Side-chain replacements in a nanobody against a Cytophagales nucleotidyl transferase domain protein

The starting design is a nanobody (VHH) modelled against a polymerase nucleotidyl transferase domain-containing protein from Cytophagales. Its CDR1 and CDR2 loops rest mainly on target helices, while CDR3 lies along a loop near the target's N-terminus. All structures and effects on binding are computational predictions, not measurements.

Target sequence: MKATTIDREFILETLRAIRDRLRTEFGIERIGLYGSFARNEQTEKSDIDLVYELAVGRHLVWQEKDRLYRILRRRLHRKIDLVNQEIMNPFVSYYMRKDVIYV

Starting nanobody: QVQLVESGGGLVQAEGSLRLSCLVSGDIPDPYLMGWYRQAPGKQREFVARILDADFTDYADSVRGRFTISKDNSKKTLYLQMGSLQPEDTAVYYCRLRSLRDYWGQGTQVTVSS

Predicted starting complex, target first:
Amino acid sequence: MKATTIDREFILETLRAIRDRLRTEFGIERIGLYGSFARNEQTEKSDIDLVYELAVGRHLVWQEKDRLYRILRRRLHRKIDLVNQEIMNPFVSYYMRKDVIYV
Amino acid sequence: QVQLVESGGGLVQAEGSLRLSCLVSGDIPDPYLMGWYRQAPGKQREFVARILDADFTDYADSVRGRFTISKDNSKKTLYLQMGSLQPEDTAVYYCRLRSLRDYWGQGTQVTVSS
């Protein structure tokens, strides 16, 4: 059983440490944390909600999305809900913008 | 509990090099990240570099290209290779391990003379 004790600051510092690689390997211009972790309202069952923005004309194929997820999952030790801002549900996007923290 | 012990500080001439080490002992939490911070006299402690693993590092703009952070998991040791040192790099350098809590070493003095 994994006793996971991570918080908003750990997630943000993790994202800062991988940010350059996300840009060069995946074309990710920006990545942000939103949802319960961004509000410091997470529970032991909370998923990590991440939103990313790609460089103009860039998109991720399945293998790249899988690799991106694995990089994050391995370092954060928790289920991640990873979504491209461009195709995000408009209602989710509205609420996400209220609490998102970009690195 | 986690204990961090820095070493490798000292006096060095401008444009010189120095390698700092940080030995990690105790029950290391998982996940974690590590880094180096520094504090010059009369200034706030500032970020220098951080590392998740060999593939993922980040640097303050003031040291990018001159400093290299690395770690050797088999030796439980974090390193900071400092090159092209300038008097402005003079500070106490601190090793940090972050999980839910922060763990800090005692610091090691680096003095760069002109």

With each chain numbered sequentially, binder Pro31, Leu33, Leu52 and Phe56 cover a surface that includes target Phe10, Thr14, Ala17, Ile18 and Ile71. Salt bridges to target Asp7, Glu13, Asp20 and Arg75 surround it. Each variant is made from and compared with the incumbent, the best design so far.

The first variant combines Asp30Glu, Arg50Ile and Ser99Asp. Binder Arg50 forms a salt bridge with target Glu13, while Asp30 and Ser99 only graze the target. Predicted binding falls far below the incumbent's, and no reliable pose emerges. Losing a polar partner for Glu13 may contribute, but the three effects cannot be separated.

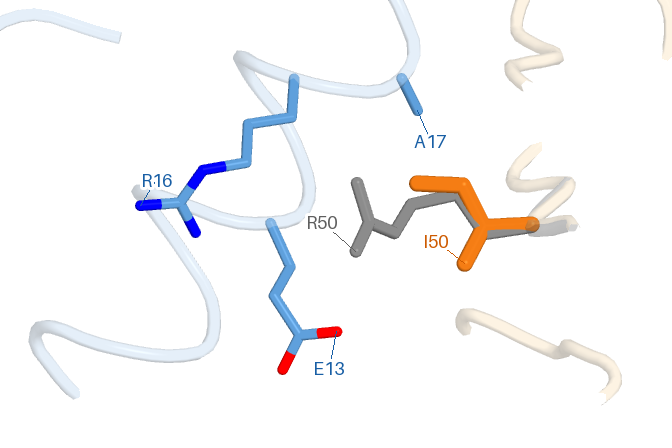
Arg50Ile overlaid on the earlier pose near target Glu13, Arg16 and Ala17, with the old side chain gray, the new one orange and target residues blue. These views use one predicted model apiece and draw its polar contacts as dashes; a bond that most other predictions lack is treated as absent in the text.

Leu52Phe alters a CDR2 residue lying against target Thr14, Ala17 and Arg75. With this replacement, the predicted complex is much weaker. The nanobody cannot be placed with confidence, suggesting that the site has little room for an aromatic ring.

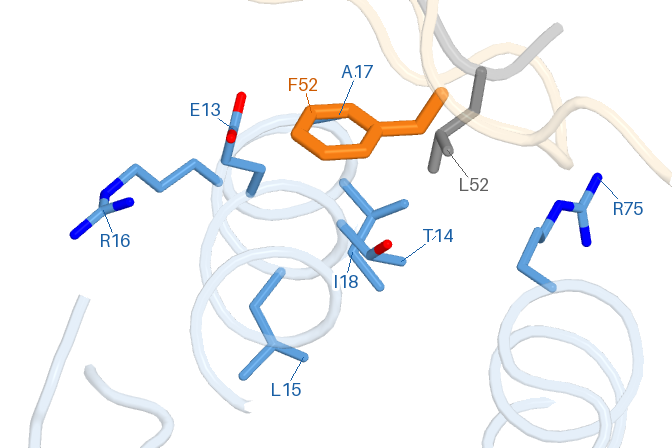
Leu52Phe overlaid on the earlier pose near target Thr14, Ala17, Ile18 and Arg75.

Asp58Leu and Arg96Lys replace a residue touching target Arg16 and one ion-paired with target Glu13. The binder is predicted to be far looser, with no dependable pose. The shorter lysine may reach Glu13 poorly, or leucine may be ill suited to a charged neighbor.

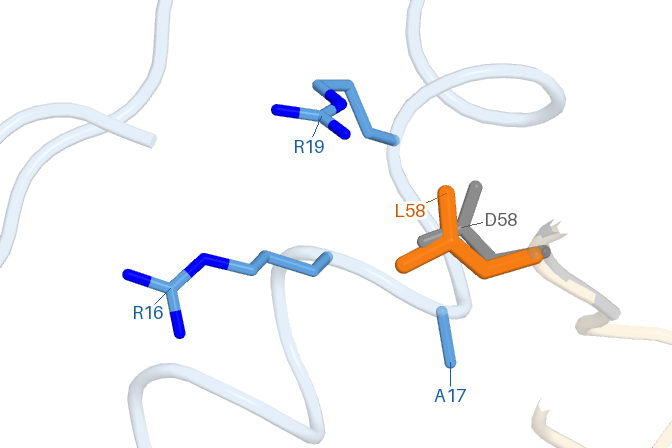
Asp58Leu overlaid on the earlier pose near target Arg16, Ala17 and Arg19.

Leu33Arg changes a CDR1 residue resting against target Phe10 and Glu13. The modelled interaction suffers greatly, and the placement becomes uncertain. Although Glu13 offers an opposite charge, this position probably needs a nonpolar side chain to cover Phe10.

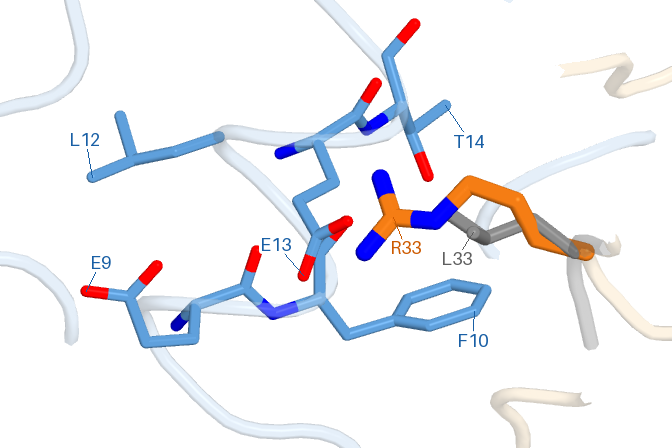
Leu33Arg overlaid on the earlier pose near target Phe10, Glu13 and Thr14.

Asp30His, Leu52Met and Asp53Arg come together. Binder Asp30 grazes target His77, Leu52 lies on the helical surface, and Asp53 pairs with target Arg75. Computed binding underperforms the incumbent by a wide margin, without a trustworthy pose. Repulsion between the new arginine and Arg75 is one plausible cause.

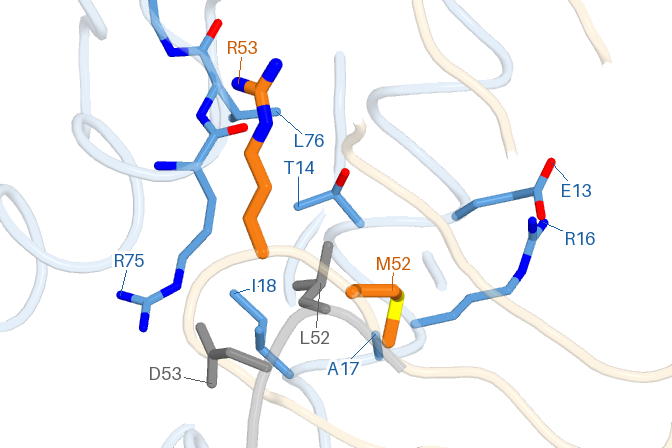
Leu52Met and Asp53Arg overlaid on the earlier pose near target Thr14, Ala17 and Arg75.

Arg98Lys exchanges the CDR3 residue that pairs with target Asp7. When it is introduced, the predicted complex is tighter, and the variant becomes the incumbent. Lys98 keeps that bridge, adds one to target Glu9 and contacts target Phe10. Binder Arg96 also reaches Glu9, although binder Asp102 now lies near this like charge. The slimmer lysine apparently fits better between the two target acids.

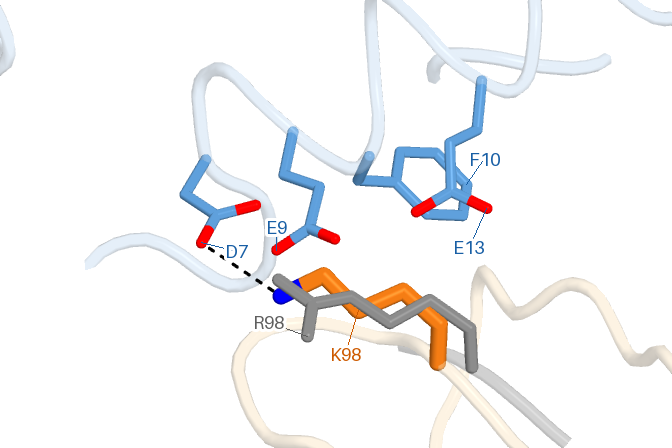
Arg98Lys with target Asp7, Glu9, Phe10 and Glu13.

Leu33Ile reshapes the side chain against target Phe10 and Glu13. The binder is predicted to be tighter, and the replacement is kept. Ile33 retains both contacts and adds target Thr14. Branching closer to the backbone may match the helix surface better while preserving nonpolar character.

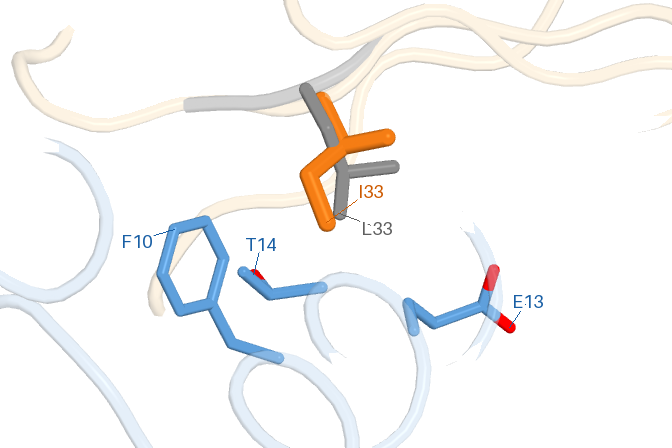
Leu33Ile with target Phe10, Glu13 and Thr14.

The next variant carries Leu52Ile, Asp58Glu and Leu100Tyr. Binder Leu52 touches target Thr14, Ala17 and Arg75, Asp58 meets target Arg16, and Leu100 follows target Thr4 to Asp7, with a backbone hydrogen bond to Thr5. The predicted interaction suffers, so the incumbent stays. Ile52 adds target Ile18, Glu58 bridges to target Arg19, and Tyr100 preserves the loop contacts. These contacts do not explain the decline.

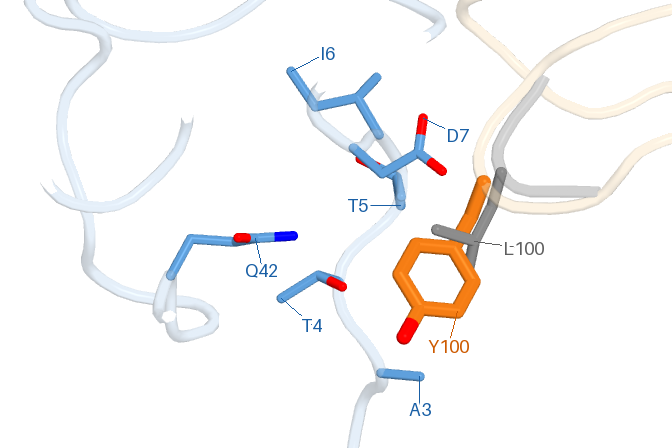
Leu100Tyr with target Thr4, Thr5, Ile6 and Asp7.

Asp30Thr changes a CDR1 residue that only brushes target Thr5 and His77. Predicted binding roughly parallels the incumbent's, and the replacement is not kept. Thr30 remains peripheral, which probably explains the tolerance, although binder Ile33 loses target Thr14 and binder Leu52 loses target Ala17.

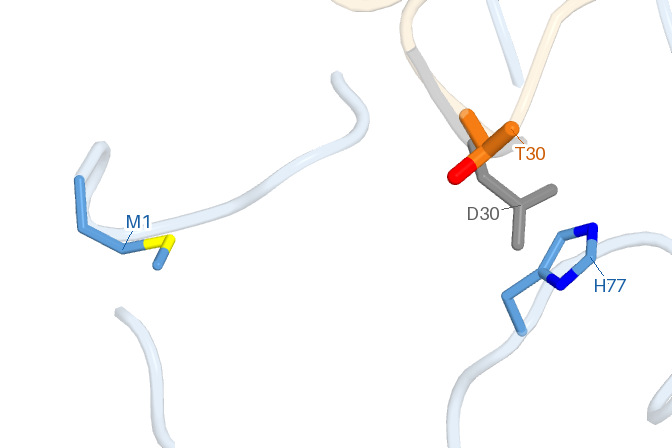
Asp30Thr with target Met1 and His77.

Ser99Thr adds a methyl group to a CDR3 residue in marginal contact with target Thr5, Asp7 and Phe10. The computed complex is about as tight as before, and the incumbent stands. Thr99 makes the same faint contacts, suggesting that this side chain contributes little.

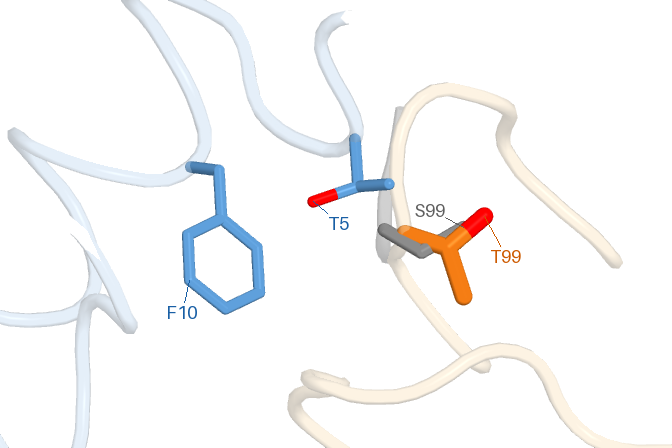
Ser99Thr with target Thr5 and Phe10.

Ile33Glu and Asp58Asn replace a residue on target Phe10, Glu13 and Thr14 and another beside target Arg16. The binder is expected to be far looser, and no convincing pose is found. Glutamate would put charge against Phe10 and next to Glu13, a likely liability consistent with the Leu33Arg result, though Asn58 may also matter.

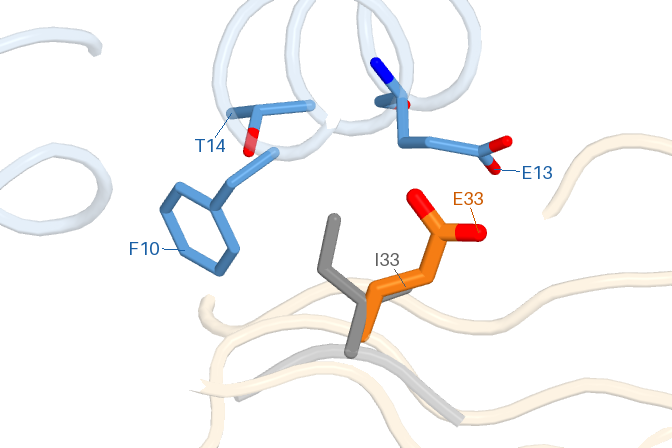
Ile33Glu overlaid on the earlier pose near target Phe10, Glu13 and Thr14.

Asp53Gln neutralizes the CDR2 partner of target Arg75. The predicted interaction suffers severely, leaving the pose unresolved. Glutamine is longer and cannot form an ion pair, so this single replacement suggests that the salt bridge is an important anchor.

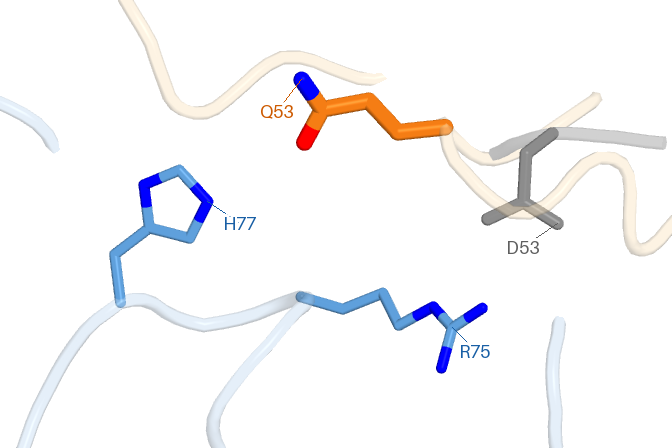
Asp53Gln overlaid on the earlier pose near target Arg75 and His77.

Arg50Asn, Ser99Thr and Leu100Tyr are introduced together. Binder Arg50 bridges to target Glu13 but sits close to the positive target Arg16, while Ser99 skims the target loop that Leu100 follows. Predicted binding outperforms the incumbent, and all three carry forward. Asn50 hydrogen-bonds to Glu13, Tyr100 keeps the backbone bond to target Thr5, and binder Phe56 gains target Ala17. Asparagine may satisfy Glu13 without repelling Arg16. Ser99Thr was neutral alone, but neither of the other replacements is isolated.

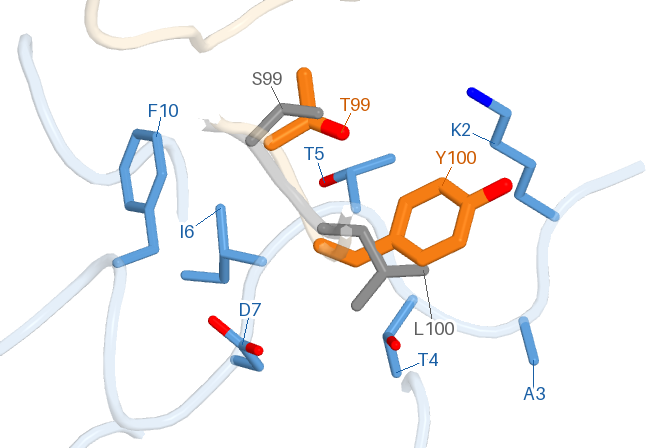
Leu100Tyr and Ser99Thr with target Thr4, Thr5, Ile6, Asp7 and Phe10.

Asp30Thr and Asp55Glu alter two residues at the rim, the first near target Thr5 and His77, the second just reaching target Arg21. With both in place, the modelled complex is tighter, and this variant becomes the incumbent. Glu55 forms salt bridges with target Arg21 and Arg75, while Thr30 stays marginal. Since Asp30Thr alone made little difference, glutamate's extra reach is the likelier cause.

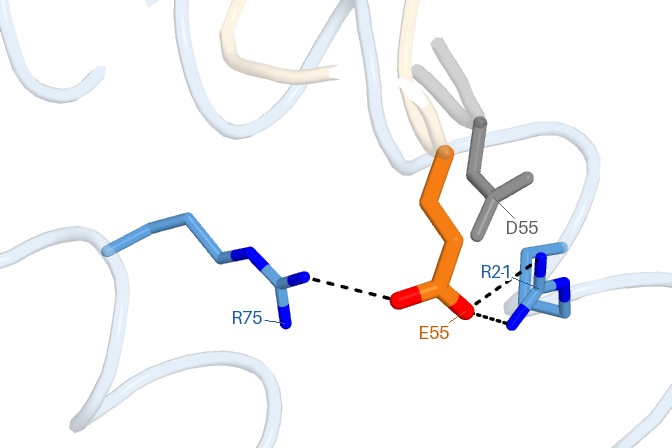
Asp55Glu with target Arg21 and Arg75.

Phe56Val shrinks a CDR2 residue nestled among target Ala17, Ile18, Arg21, Ile71 and Arg75. The binder is predicted to be far looser. Val56 retains only Ala17 and Arg75, and neighboring Glu55 loses both salt bridges. The ring probably fills the space between the helices and also helps align the charged groups around it.

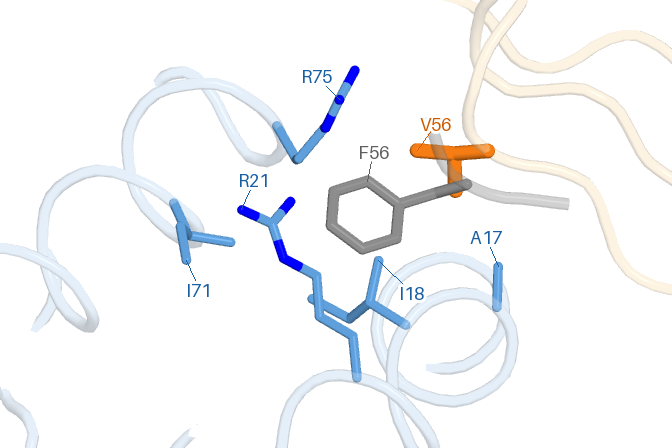
Phe56Val with target Ala17, Ile18, Arg21, Ile71 and Arg75.

Another variant combines Glu55Asp, Thr57Ile and Lys98Arg. Binder Glu55 pairs with target Arg21 and Arg75, Thr57 brushes target Ala17, and Lys98 engages target Asp7, Glu9 and Phe10. The computed interaction suffers heavily. Asp55 makes neither bridge, Arg98 keeps only Asp7, and Ile57 stays marginal. Reversing two earlier replacements plausibly accounts for the loss, although Ile57 may share in it.

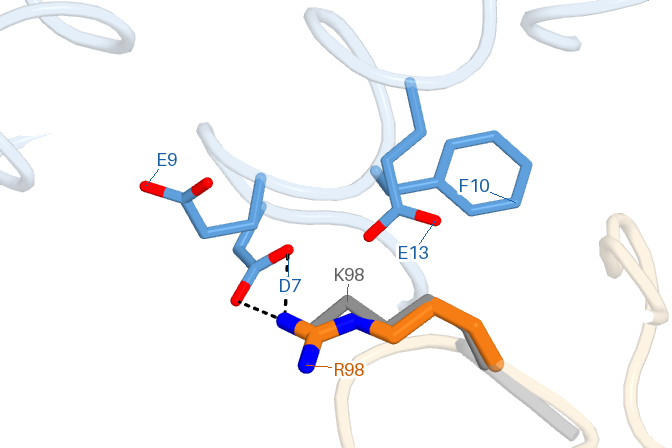
Lys98Arg with target Asp7, Glu9, Phe10 and Glu13.

Leu52Ile is then combined with Thr57Ile and Lys98Arg. In the incumbent, Leu52 contacts target Thr14, Ala17 and Ile18, and the other two sit as just described. Predicted binding greatly underperforms the incumbent. Ile52 trades Ile18 for target Arg75, Arg98 again loses target Glu9 and Phe10, and binder Asn50 loses its hydrogen bond. The replacements shared with the preceding variant are suspects, but none is isolated here.

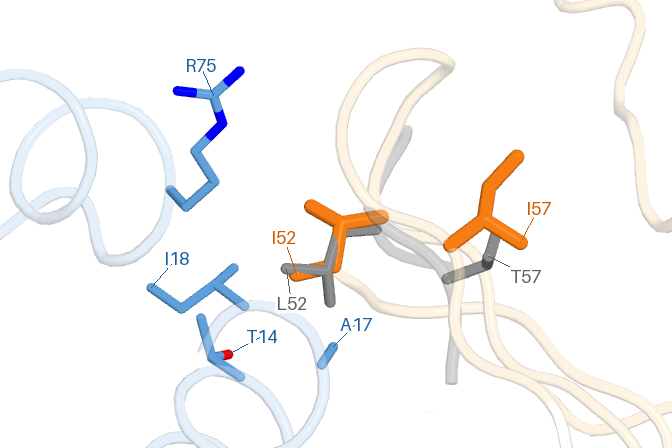
Leu52Ile and Thr57Ile with target Thr14, Ala17, Ile18 and Arg75.

The best design carries Asp30Thr, Leu33Ile, Arg50Asn, Asp55Glu, Arg98Lys, Ser99Thr and Leu100Tyr. Its interface is confidently modelled, and its predicted binding is far better than that of the starting design.

Final nanobody: QVQLVESGGGLVQAEGSLRLSCLVSGDIPTPYIMGWYRQAPGKQREFVANILDAEFTDYADSVRGRFTISKDNSKKTLYLQMGSLQPEDTAVYYCRLKTYRDYWGQGTQVTVSS

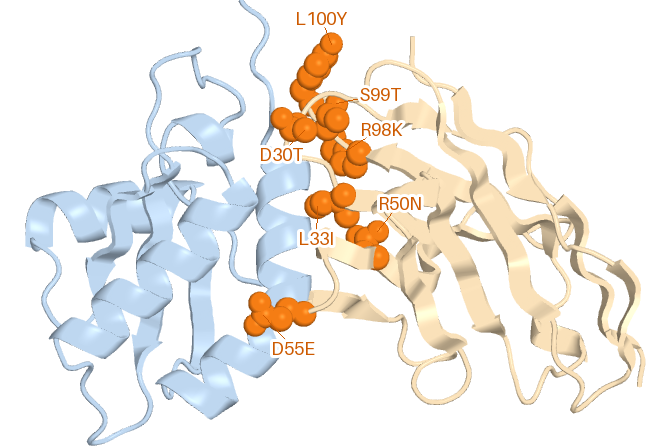
The final complex, with the target pale blue, the binder pale orange and side chains that differ from the start as orange spheres.

For this target, the predictions favor a nonpolar center, with binder Pro31 and Ile33 on target Phe10, Leu52 against target Thr14, Ala17 and Ile18, and the large ring of Phe56 reaching target Ile18 and Ile71. Around it they favor complementary charges of suitable length: binder Asp53 for target Arg75, Glu55 for target Arg21 and Arg75, Arg96 for target Glu13, and lysine rather than arginine at 98 for target Asp7. Binder Asn50 supplies a neutral partner for Glu13, and position 100 holds target Thr5 through the backbone with either leucine or tyrosine. Peripheral binder positions 30 and 99 tolerate threonine. The predictions argue against charge at binder position 33, an aromatic ring at 52, loss of the acid at 53 and a small side chain at 56.